# Reading a Greasy, Positively Charged Helical Surface: A Minibinder Case Study

Some protein surfaces make two demands at once. The site here is built mostly from helices, and it sets hydrophobic and aromatic side chains among several arginines and a lysine. A binder has to cover the greasy patches without leaving the positive charges unanswered. Acidic residues can answer the charges but gain little from greasy surface, while hydrophobic residues do the reverse. The question at each position is which demand dominates.

The target is a glycosyltransferase family 4 protein from Porphyromonas, a member of a family of enzymes that transfer sugars from activated donors. The binder is a 77-residue helical minibinder. Every structure and every outcome below is computed by a structure prediction model; none has been measured in an assay.

Target sequence: MTSIMNTVNRKHITFIVRGLHDMGGIERVTIVVASMLANVGYRVSILCLQRGTPYFDIPEEIGLYNLNDVRGRSRSARLKAWMKEERPDLVVISGTNRPLFILRAIGDCPAIGWEHLNATISAHPLHNLYRKFYARRCMIVTLSNADKESWQKKFPSSDVHCIPNPVTLPKSTPSSLENKRILAVGRLAGQKGFDLLIKAWAKIEKLYPDWKLRIVGSGRWEKRLLQLIAQLGIEQRIEMLPATPEITKEYQDASIYALSSRYEGFGLVLVEAMQLGLPVVSFDCPHGPREIVSHGETGLLVPNGDVDAFAEALSTIISNPTMREEMAKEALVQVERFGNKVITTKWVDLIEQMTSKD

Starting binder sequence: DRDDRRLFIEILEEFRDEDDEVLDDLLDILRGSEDDFEEVLEAALLYIAERFGPGSPRYRRFRRAFDRYRRRRRRRR

The predicted pose of the binder on its target:
């Protein structure tokens, strides 16, 4: 064994994030992707810009760092010092509203701007200015092809790749489709459109007395949604449950998944539903659902915000058990394109392209 | 030009406090290059209106400088 070579000849990939203390999708996916890269042989670090105890467990092989522990007069100076000491071969800058000082501090290091939000959701001129600088300096990774196209239209000279989010739930037995339950999961906020879902359910629930709608989540809209349920008189066929760490069981105990969002960054819950073999009814909202749900095969897509069409789609799937079984089988096949191996290969191919020494 | 860049840097420095990361970012861009000069000023104008109010003395001062800059640029054409 040669003593002058690194005994682990590994490229060093550093994820730069705001923090990991929140229970958010960005934080969860960042840890999942970082773990996937470590498992295939990269040296992986996560550098947090803000203090806070991580909410999710961090695998032992991932180096966890905090910029506040680095000496320097400014965040830019601290990051420059960290870069000089740790010498990553590539940085992945994850999150929303990414700070611009990062671009100065990383010098010529190959960099990915990992975009988790639809470029069109924020029209704020400041956010657009920041995105322009990231587009000039970084490879941009979007979660959907629609967002890739939106990004390229807005910043025509940018270099953009689409890499969807991977599955995030542990491998588990799919739903048996035996329970007469429609599931929806998410933050109780206007974006998730549970008011629209509740209205759609109210139009048809009397036709299906054995079926219940279950909404799992927490948020500011809880009181508003409970009031709407009471106004519509549907308390007996709908349940509101708080957010739970045992979300896999909720998918396993359901027969249909419903996504009523007004807009999405990706729609990770649709991938989770497919992972557990659930047919989907979803608004075709910007963006994600159209790229995850195959209309007529794994679920039904309806026009964004069309409550009547949503109710009709629910009725169609409820009243056809053979369709549910066929859609469930197809969901389990099609979800493989978001499998950890497939998504890891996409990341590895991009990283190796960007860090090639040819 | 260089005089305009210096003026707007001085104005934003007067508005700056220790915890305003956005002003820090805007100042860093202005100090680095003139390539995005007008776009930076437009973003700054909107941010100052949101942060301090469109009726604030800070907004009015920035707006007057910006309008003067825009008029000079048009005349050069």
């Amino acid at each position: 064994m040669t003593s002058i070579m690194n005994t682990v000849n590994r490229k060093h990939i550093t994820f730069i994030v705001r923090g990991l203390h929140d229970m958010g999708g960005i934080e969860r996916v960042t840890i999942v992707v970082a773990s996937m890269l470590a498992n295939v042989g990269y040296r992986v670090s996560i550098l947090c810009l803000q203090r806070g105890t991580p909410y999710f467990d961090i695998p032992e092989e991932i180096g966890l760092y905090n910029l506040n522990d680095v000496r320097g007069r400014s965040r830019s100076a601290r990051l420059k010092a960290w870069m000089k000491e740790e010498r990553p071969d590539l940085v992945v800058i994850s999150g929303t509203n990414r700070p611009l000082f990062i671009l100065r501090a990383i010098g010529d290091c190959p960099a990915i701007g990992w975009e988790h939000l639809n470029a069109t959701i924020s029209a704020h001129p400041l956010h657009n200015l920041y995105r322009k600088f990231y587009a000039r300096r970084c490879m941009i990774v979007t979660l959907s092809n629609a967002d890739k196209e939106s990004w390229q239209k807005k910043f025509p000279s940018s270099d953009v790749h689409c890499i969807p989010n991977p599955v995030t739930l542990p491998k588990s037995t799919p739903s048996s489709l035996e329970n007469k339950r429609i599931l929806a999961v998410g933050r109780l906020a206007g974006q998730k459109g549970f008011d629209l879902l509740i209205k759609a359910w109210a139009k048809i629930e009397k036709l299906y007395p054995d079926w219940k709608l279950r909404i799992v989540g927490s948020g500011r809209w809880e009181k508003r949604l409970l009031q709407l349920i009471a106004q519509l008189g549907i308390e007996q066929r709908i349940e509101m449950l708080p957010a739970t760490p045992e979300i896999t069981k909720e998918y396993q105990d359901a027969s249909i998944y419903a996504l009523s969002s007004r807009y999405e960054g990706f729609g990770l819950v649709l991938v989770e539903a497919m992972q557990l073999g659930l047919p989907v009814v979803s608004f075709d909202c910007p963006h994600g659902p159209r790229e995850i749900v195959s209309h007529g095969e794994t679920g039904l897509l309806v026009p964004n915000g069309d409550v009547d069409a949503f109710a009709e789609a629910l009725s169609t799937i409820i009243s056809n058990p053979t369709m549910r079984e066929e859609m469930a089988k197809e969901a389990l096949v099609q979800v493989e394109r978001f499998g950890n191996k497939v998504i890891t290969t996409k990341w590895v191919d991009l990283i190796e392209q960007m860090t090639s020494k040819d | 030009d260089r005089d305009d860049r210096r003026l707007f840097i001085e104005i934003l420095e007067e508005f700056r406090d220790e915890d305003d990361e956005v002003l820090d970012d805007l100042l860093d861009i202005l100090r680095g290059s003139e390539d995005d000069f007008e776009e930076v000023l437009e973003a700054a104008l909107l941010y100052i209106a949101e942060r301090f109010g469109p009726g604030s003395p800070r907004y009015r001062r920035f707006r007057r400088a910006f309008d003067r800059y825009r008029r000079r640029r048009r005349r050069r054409r």

In the starting model, helices 2 and 3 of the binder carry the interface. On helix 2, E21 pairs with the target's R75 and D28 with R104, while D25 hydrogen-bonds to Y130. V22 rests on L126, and I29 reaches L100, L129 and F133. On helix 3, D36 faces K132 and R136, E39 pairs with K132, V40 covers L129, and A43 sits over P125 and L126. L46 and E50 lie near H124. This design is the first baseline. Each variant is compared with the baseline of its moment, and replaces it only if it is predicted to do better.

## 1. L46Y

Position 46 is on helix 3 of the binder. The baseline leucine lies against the target's H124 and P125, a small patch where a loop leads into a helix. The substitution exchanges an aliphatic side chain for a larger aromatic one with a hydroxyl group.

Introducing L46Y into the binder is predicted to raise its affinity for the target, and the substitution is carried forward. Y46 touches the same two residues, H124 and P125. A likely reason is that an aromatic ring suits a neighboring histidine and proline, offering them a broad, flat face.

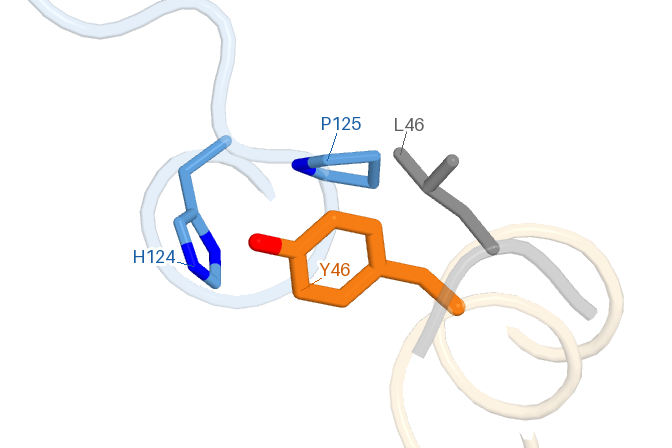
Close-up of L46Y beside the target's H124 and P125, with the old side chain in gray, the new one in orange and the target's residues in blue. Only one of the repeated predictions is pictured each time, with dashes for its possible hydrogen bonds; the discussion ignores those that don't recur across predictions.

## 2. V22L and Y46D

V22, on helix 2, rests on the target's L126. Y46 covers H124 and P125. This variant lengthens the first side chain by one carbon and replaces the second with a short, charged one.

Introducing V22L and Y46D together sharply decreased the binder's predicted affinity for the target, so the baseline stays as it was. The model no longer settles on a reliable placement, and there are no new contacts to interpret. Aspartate offers little to the surface of a proline, which may contribute, but the pair is not separated here.

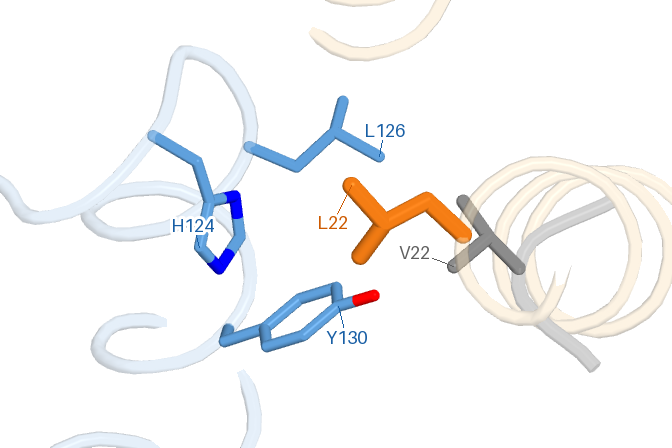
Close-up of V22L, with the target's H124, L126 and Y130 drawn.

## 3. L26A and A43S

L26, on helix 2, only grazes the target's L126 and L129. A43, on helix 3, makes fuller contact with the same two leucines. One substitution trims a large hydrophobic side chain; the other adds a hydroxyl to a small one.

If the binder takes on L26A and A43S, its engagement with the target will likely be severely impaired. The baseline is kept. Again the predicted complex has no dependable arrangement. Both substitutions make the binder less hydrophobic near two leucines, a plausible cause, though the blame cannot be divided between them.

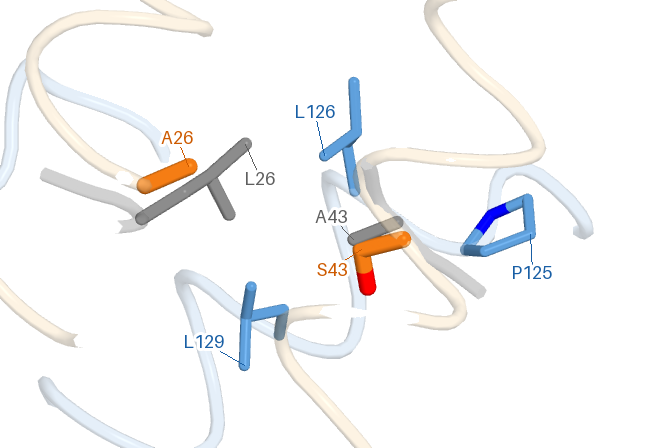
Close-up of L26A and A43S, with the target's P125, L126 and L129 drawn.

## 4. D25M and Y46L

D25 sits in the middle of helix 2 and does several jobs: it lies against L100 and Y130, hydrogen-bonds to Y130 and forms a salt bridge with R104. Y46 still covers H124 and P125. The variant puts an uncharged, flexible methionine at 25 and restores the original leucine at 46.

The entry for D25M with Y46L lists its computed effect on binding as strongly unfavorable, and neither substitution is adopted. No trustworthy pose remains to show what M25 would touch. Methionine can neither pair with R104 nor replace the aspartate's hydrogen bond. That loss is the likelier culprit, since the drop is larger than the modest-looking exchange at 46 would suggest.

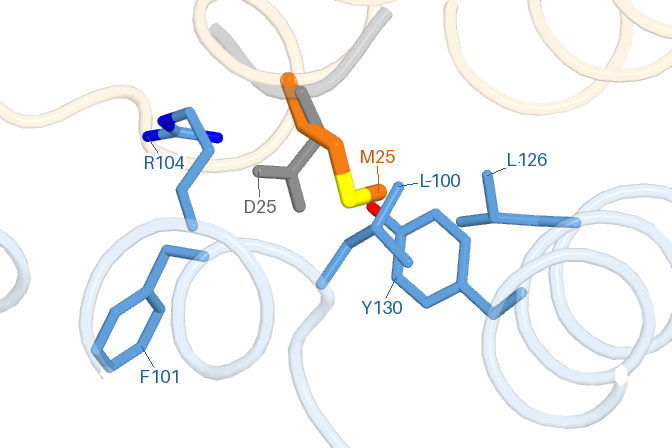
Close-up of D25M, the variant laid onto the earlier design's pose, with the target's L100, F101, R104, L126 and Y130 drawn.

## 5. S33Y

S33 lies in the loop between helices 2 and 3 and has no lasting contact with the target. Tyrosine would give this position a far longer reach.

If this binder is edited by S33Y, it is expected to bind the target less strongly, and the baseline remains in place. Yet Y33 does find partners: it rests on F133 and R136 and hydrogen-bonds to R136. Meanwhile D36 loses its contact with F133, and E39 moves from the side chain of K132 toward L129. The new tyrosine may be displacing D36 from F133, so contacts gained at one position are partly paid for at another.

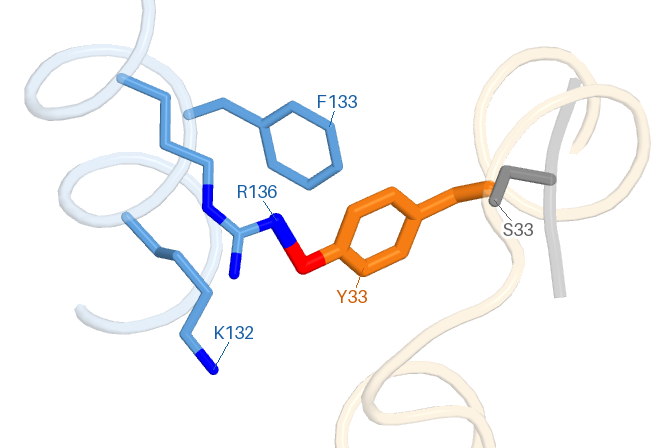
Close-up of S33Y, with the target's K132, F133 and R136 drawn.

## 6. E21Y and E39F

E21, on helix 2, forms a salt bridge with R75 and also touches F101. E39, on helix 3, forms one with K132. Both glutamates become aromatic residues in this variant.

Introducing E21Y and E39F into the binder is predicted to lower its affinity for the target by a wide margin, leaving the baseline unchanged. The model gives no credible interface to inspect. The likely problem is electrostatic: two negative charges facing R75 and K132 vanish together. Which loss matters more is unresolved.

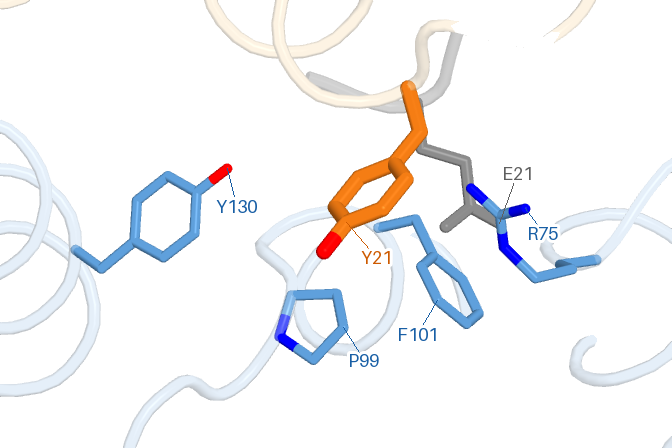
Close-up of E21Y, with the target's R75, P99, F101 and Y130 drawn.

## 7. E21D

The same glutamate, paired with R75 and resting against F101, is now shortened by one carbon with its charge intact.

Introducing E21D left the binder's predicted affinity for the target essentially unchanged, and E21 is retained. D21 keeps both the salt bridge with R75 and the contact with F101, though it covers less of the arginine. Elsewhere, D25 gains a hydrogen bond to the backbone of L100, and E39 shifts from K132 to L129. Preserving the negative charge probably explains the tolerance.

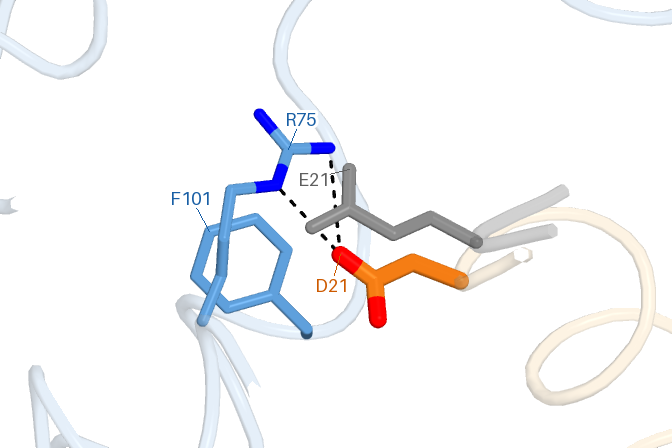
Close-up of E21D, with the target's R75 and F101 drawn.

## 8. D28Y and F66Y

D28, on helix 2, lies against R104 and forms a salt bridge with it. F66, on helix 4, has no steady contact with the target. Both positions become tyrosine.

If the binder takes on D28Y and F66Y, its engagement with the target will likely be enhanced. Both substitutions enter the baseline. Y28 gives up the salt bridge but still rests on R104, while Y66 remains away from the target. An aromatic ring can interact favorably with an arginine, which may offset the lost charge pair. The two contributions are not separated, however.

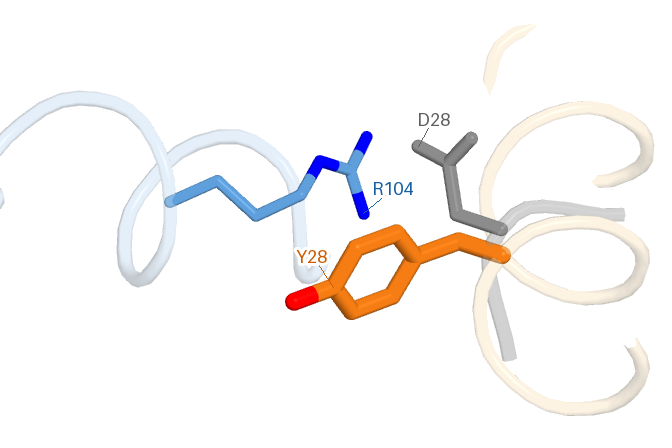
Close-up of D28Y beside the target's R104.

## 9. I29V and V40A

I29, on helix 2, touches L100, L129 and F133. V40, on helix 3, covers L129. Both substitutions shrink a hydrophobic side chain.

The entry for I29V with V40A lists its predicted effect on binding as favorable, and both are carried forward. The contacts do not explain this: V29 keeps L129 and F133 but loses L100, and A40 hardly reaches L129. Smaller side chains may relieve crowding between the helices, but that is only a possibility.

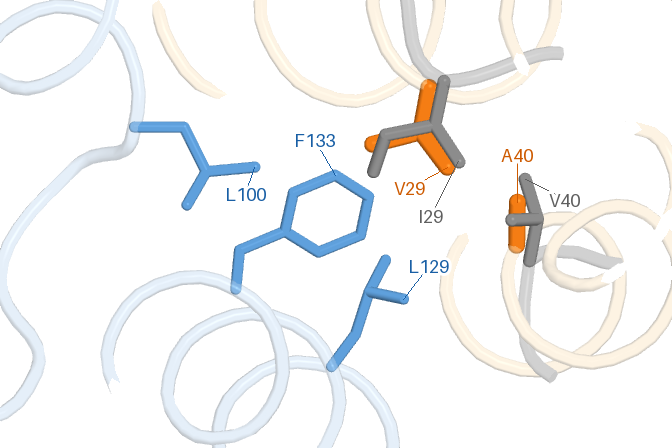
Close-up of I29V and V40A, with the target's L100, L129 and F133 drawn.

## 10. V22F

V22 still rests on L126. Phenylalanine keeps the position hydrophobic but makes it much bulkier.

If this binder is edited by V22F, it is predicted to bind the target much less strongly, so V22 stays. F22 holds L126 and adds Y130, while A43 loses L129. The added contact evidently does not compensate; the larger ring may disturb the close fit of the neighboring helices.

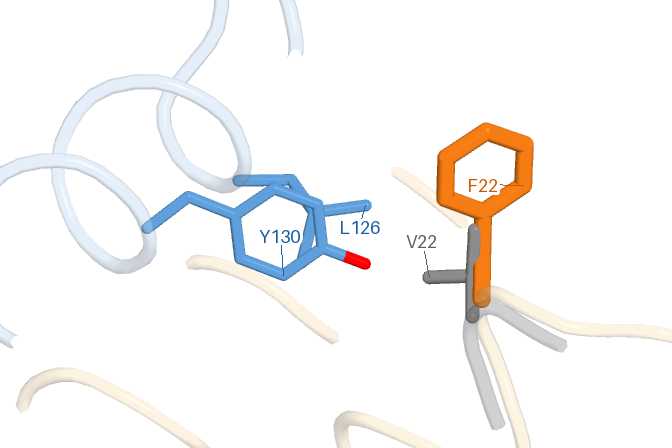
Close-up of V22F, with the target's L126 and Y130 drawn.

## 11. E39M and E50L

E39 now lies against L129 and keeps its salt bridge with K132. E50, farther along helix 3, just reaches H124. Both acids become hydrophobic.

Introducing E39M and E50L into the binder is predicted to keep its affinity for the target about the same, and the baseline is not changed. M39 spreads over N128, L129 and K132, whereas L50 has no lasting partner. Broader contact by methionine may balance the lost charge pair at 39.

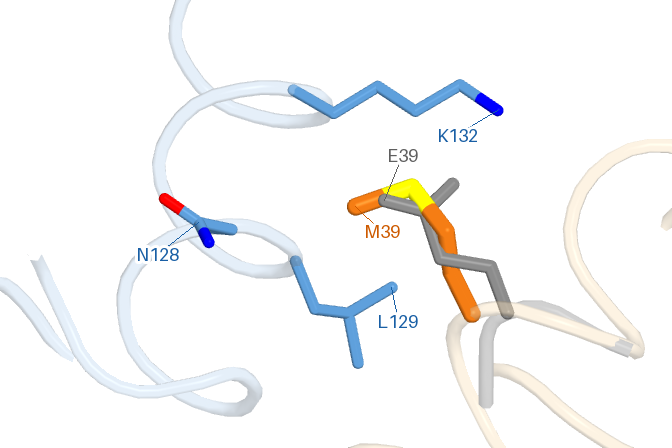
Close-up of E39M, with the target's N128, L129 and K132 drawn.

## 12. D36N and A43P

D36, near the start of helix 3, forms salt bridges with K132 and R136 and touches F133. A43, within the same helix, covers P125, L126 and L129. One substitution removes a charge; the other introduces proline.

Introducing D36N and A43P greatly decreased the binder's predicted affinity for the target, and neither is kept. N36 retains F133 and hydrogen-bonds to R136, but both salt bridges are gone. P43 touches the same three residues as before. Nearby, Y28 gains F133 and E39 pairs with R136. The lost charge at 36 is one candidate cause; proline's poor fit within a helix is another.

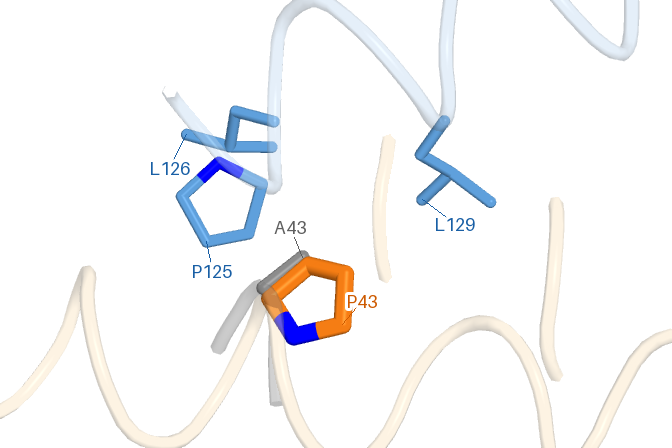
Close-up of A43P, with the target's P125, L126 and L129 drawn.

## 13. D25R

D25 now hydrogen-bonds to the backbone of L100 and F101 and to Y130, forms a salt bridge with R104, and lies against L100 and Y130. Arginine reverses its charge.

If the binder takes on D25R, its engagement with the target will likely be severely impaired, and D25 is retained. The prediction offers no reliable pose. With R104 close by, a second arginine would probably replace attraction with repulsion.

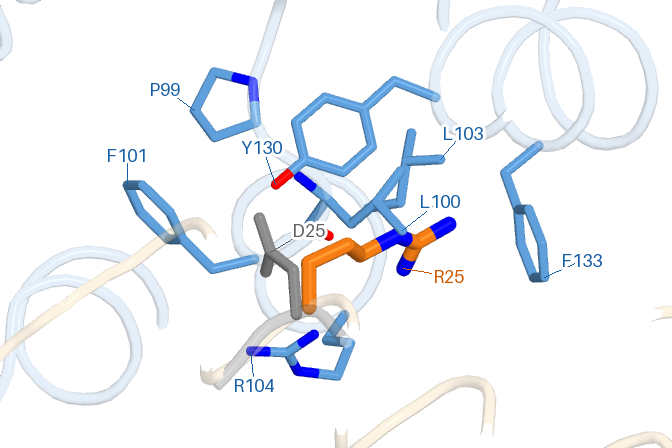
Close-up of D25R, the variant laid onto the earlier design's pose, with the target's P99, L100, F101, L103, R104, Y130 and F133 drawn.

## 14. E39D and Y46V

E39 rests on L129 and pairs with K132. Y46 lies against H124 and P125 and hydrogen-bonds to H124. The variant shortens the acid and replaces the tyrosine with a compact aliphatic residue.

The entry for E39D with Y46V lists its computed effect on binding as favorable, and both substitutions join the baseline. D39 keeps the salt bridge but gives up L129; V46 keeps H124 and P125 without the hydrogen bond. The retained charge and hydrophobic cover fit the result, but they do not explain why it improves.

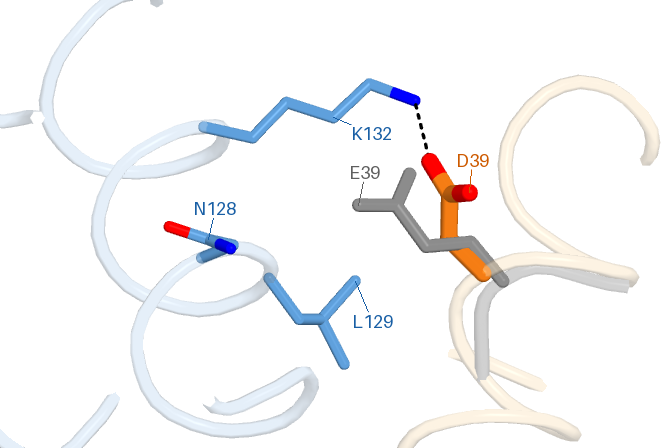
Close-up of E39D, with the target's N128, L129 and K132 drawn.

## The resulting design

The best design is this fourteenth variant. Relative to the start it carries D28Y, I29V, E39D, V40A, L46V and F66Y, and it is predicted to bind far better, with a confidently modelled interface.

Final binder sequence: DRDDRRLFIEILEEFRDEDDEVLDDLLYVLRGSEDDFEDALEAALVYIAERFGPGSPRYRRFRRAYDRYRRRRRRRR

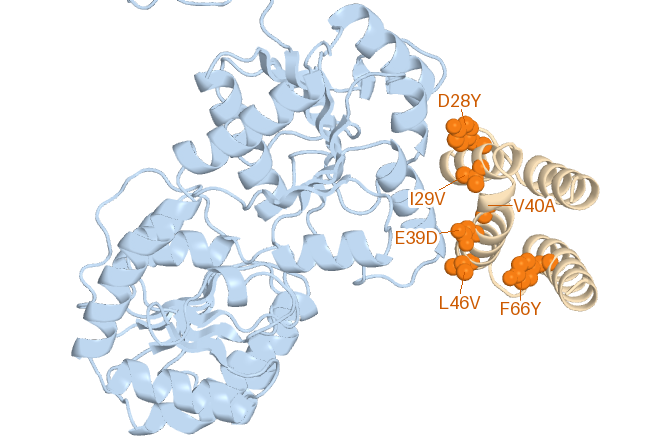
The whole final complex, with the target in pale blue, the binder in pale orange and the side chains that differ from the start shown as orange spheres.

## What this target wants from a binder

The predictions favor a binder that places acids opposite the target's positive charges and compact hydrophobic residues between them. D25 is the clearest anchor: its charge reversal alone is heavily penalized, and its exchange for methionine fails in company with Y46L. Position 21 favors an acid facing R75, with aspartate and glutamate about equal. D36 probably matters for K132 and R136, though its only test is clouded by a proline. Position 39 is more forgiving: aspartate and methionine both appear in tolerated or improved pairs.

Position 22 favors valine over bulky phenylalanine, and A43 is best left alone, since serine and proline there appear only in failing pairs. Position 46 accepts tyrosine or valine against H124 and P125, while aspartate is suspect. At 28, tyrosine is compatible with R104, and smaller residues are compatible with 29 and 40, but those gains came in pairs.

The main things to avoid are positive charge near R104, the loss of several acids at once, and extra bulk added merely to collect contacts. S33Y and V22F both gain contacts and are still predicted to bind less well.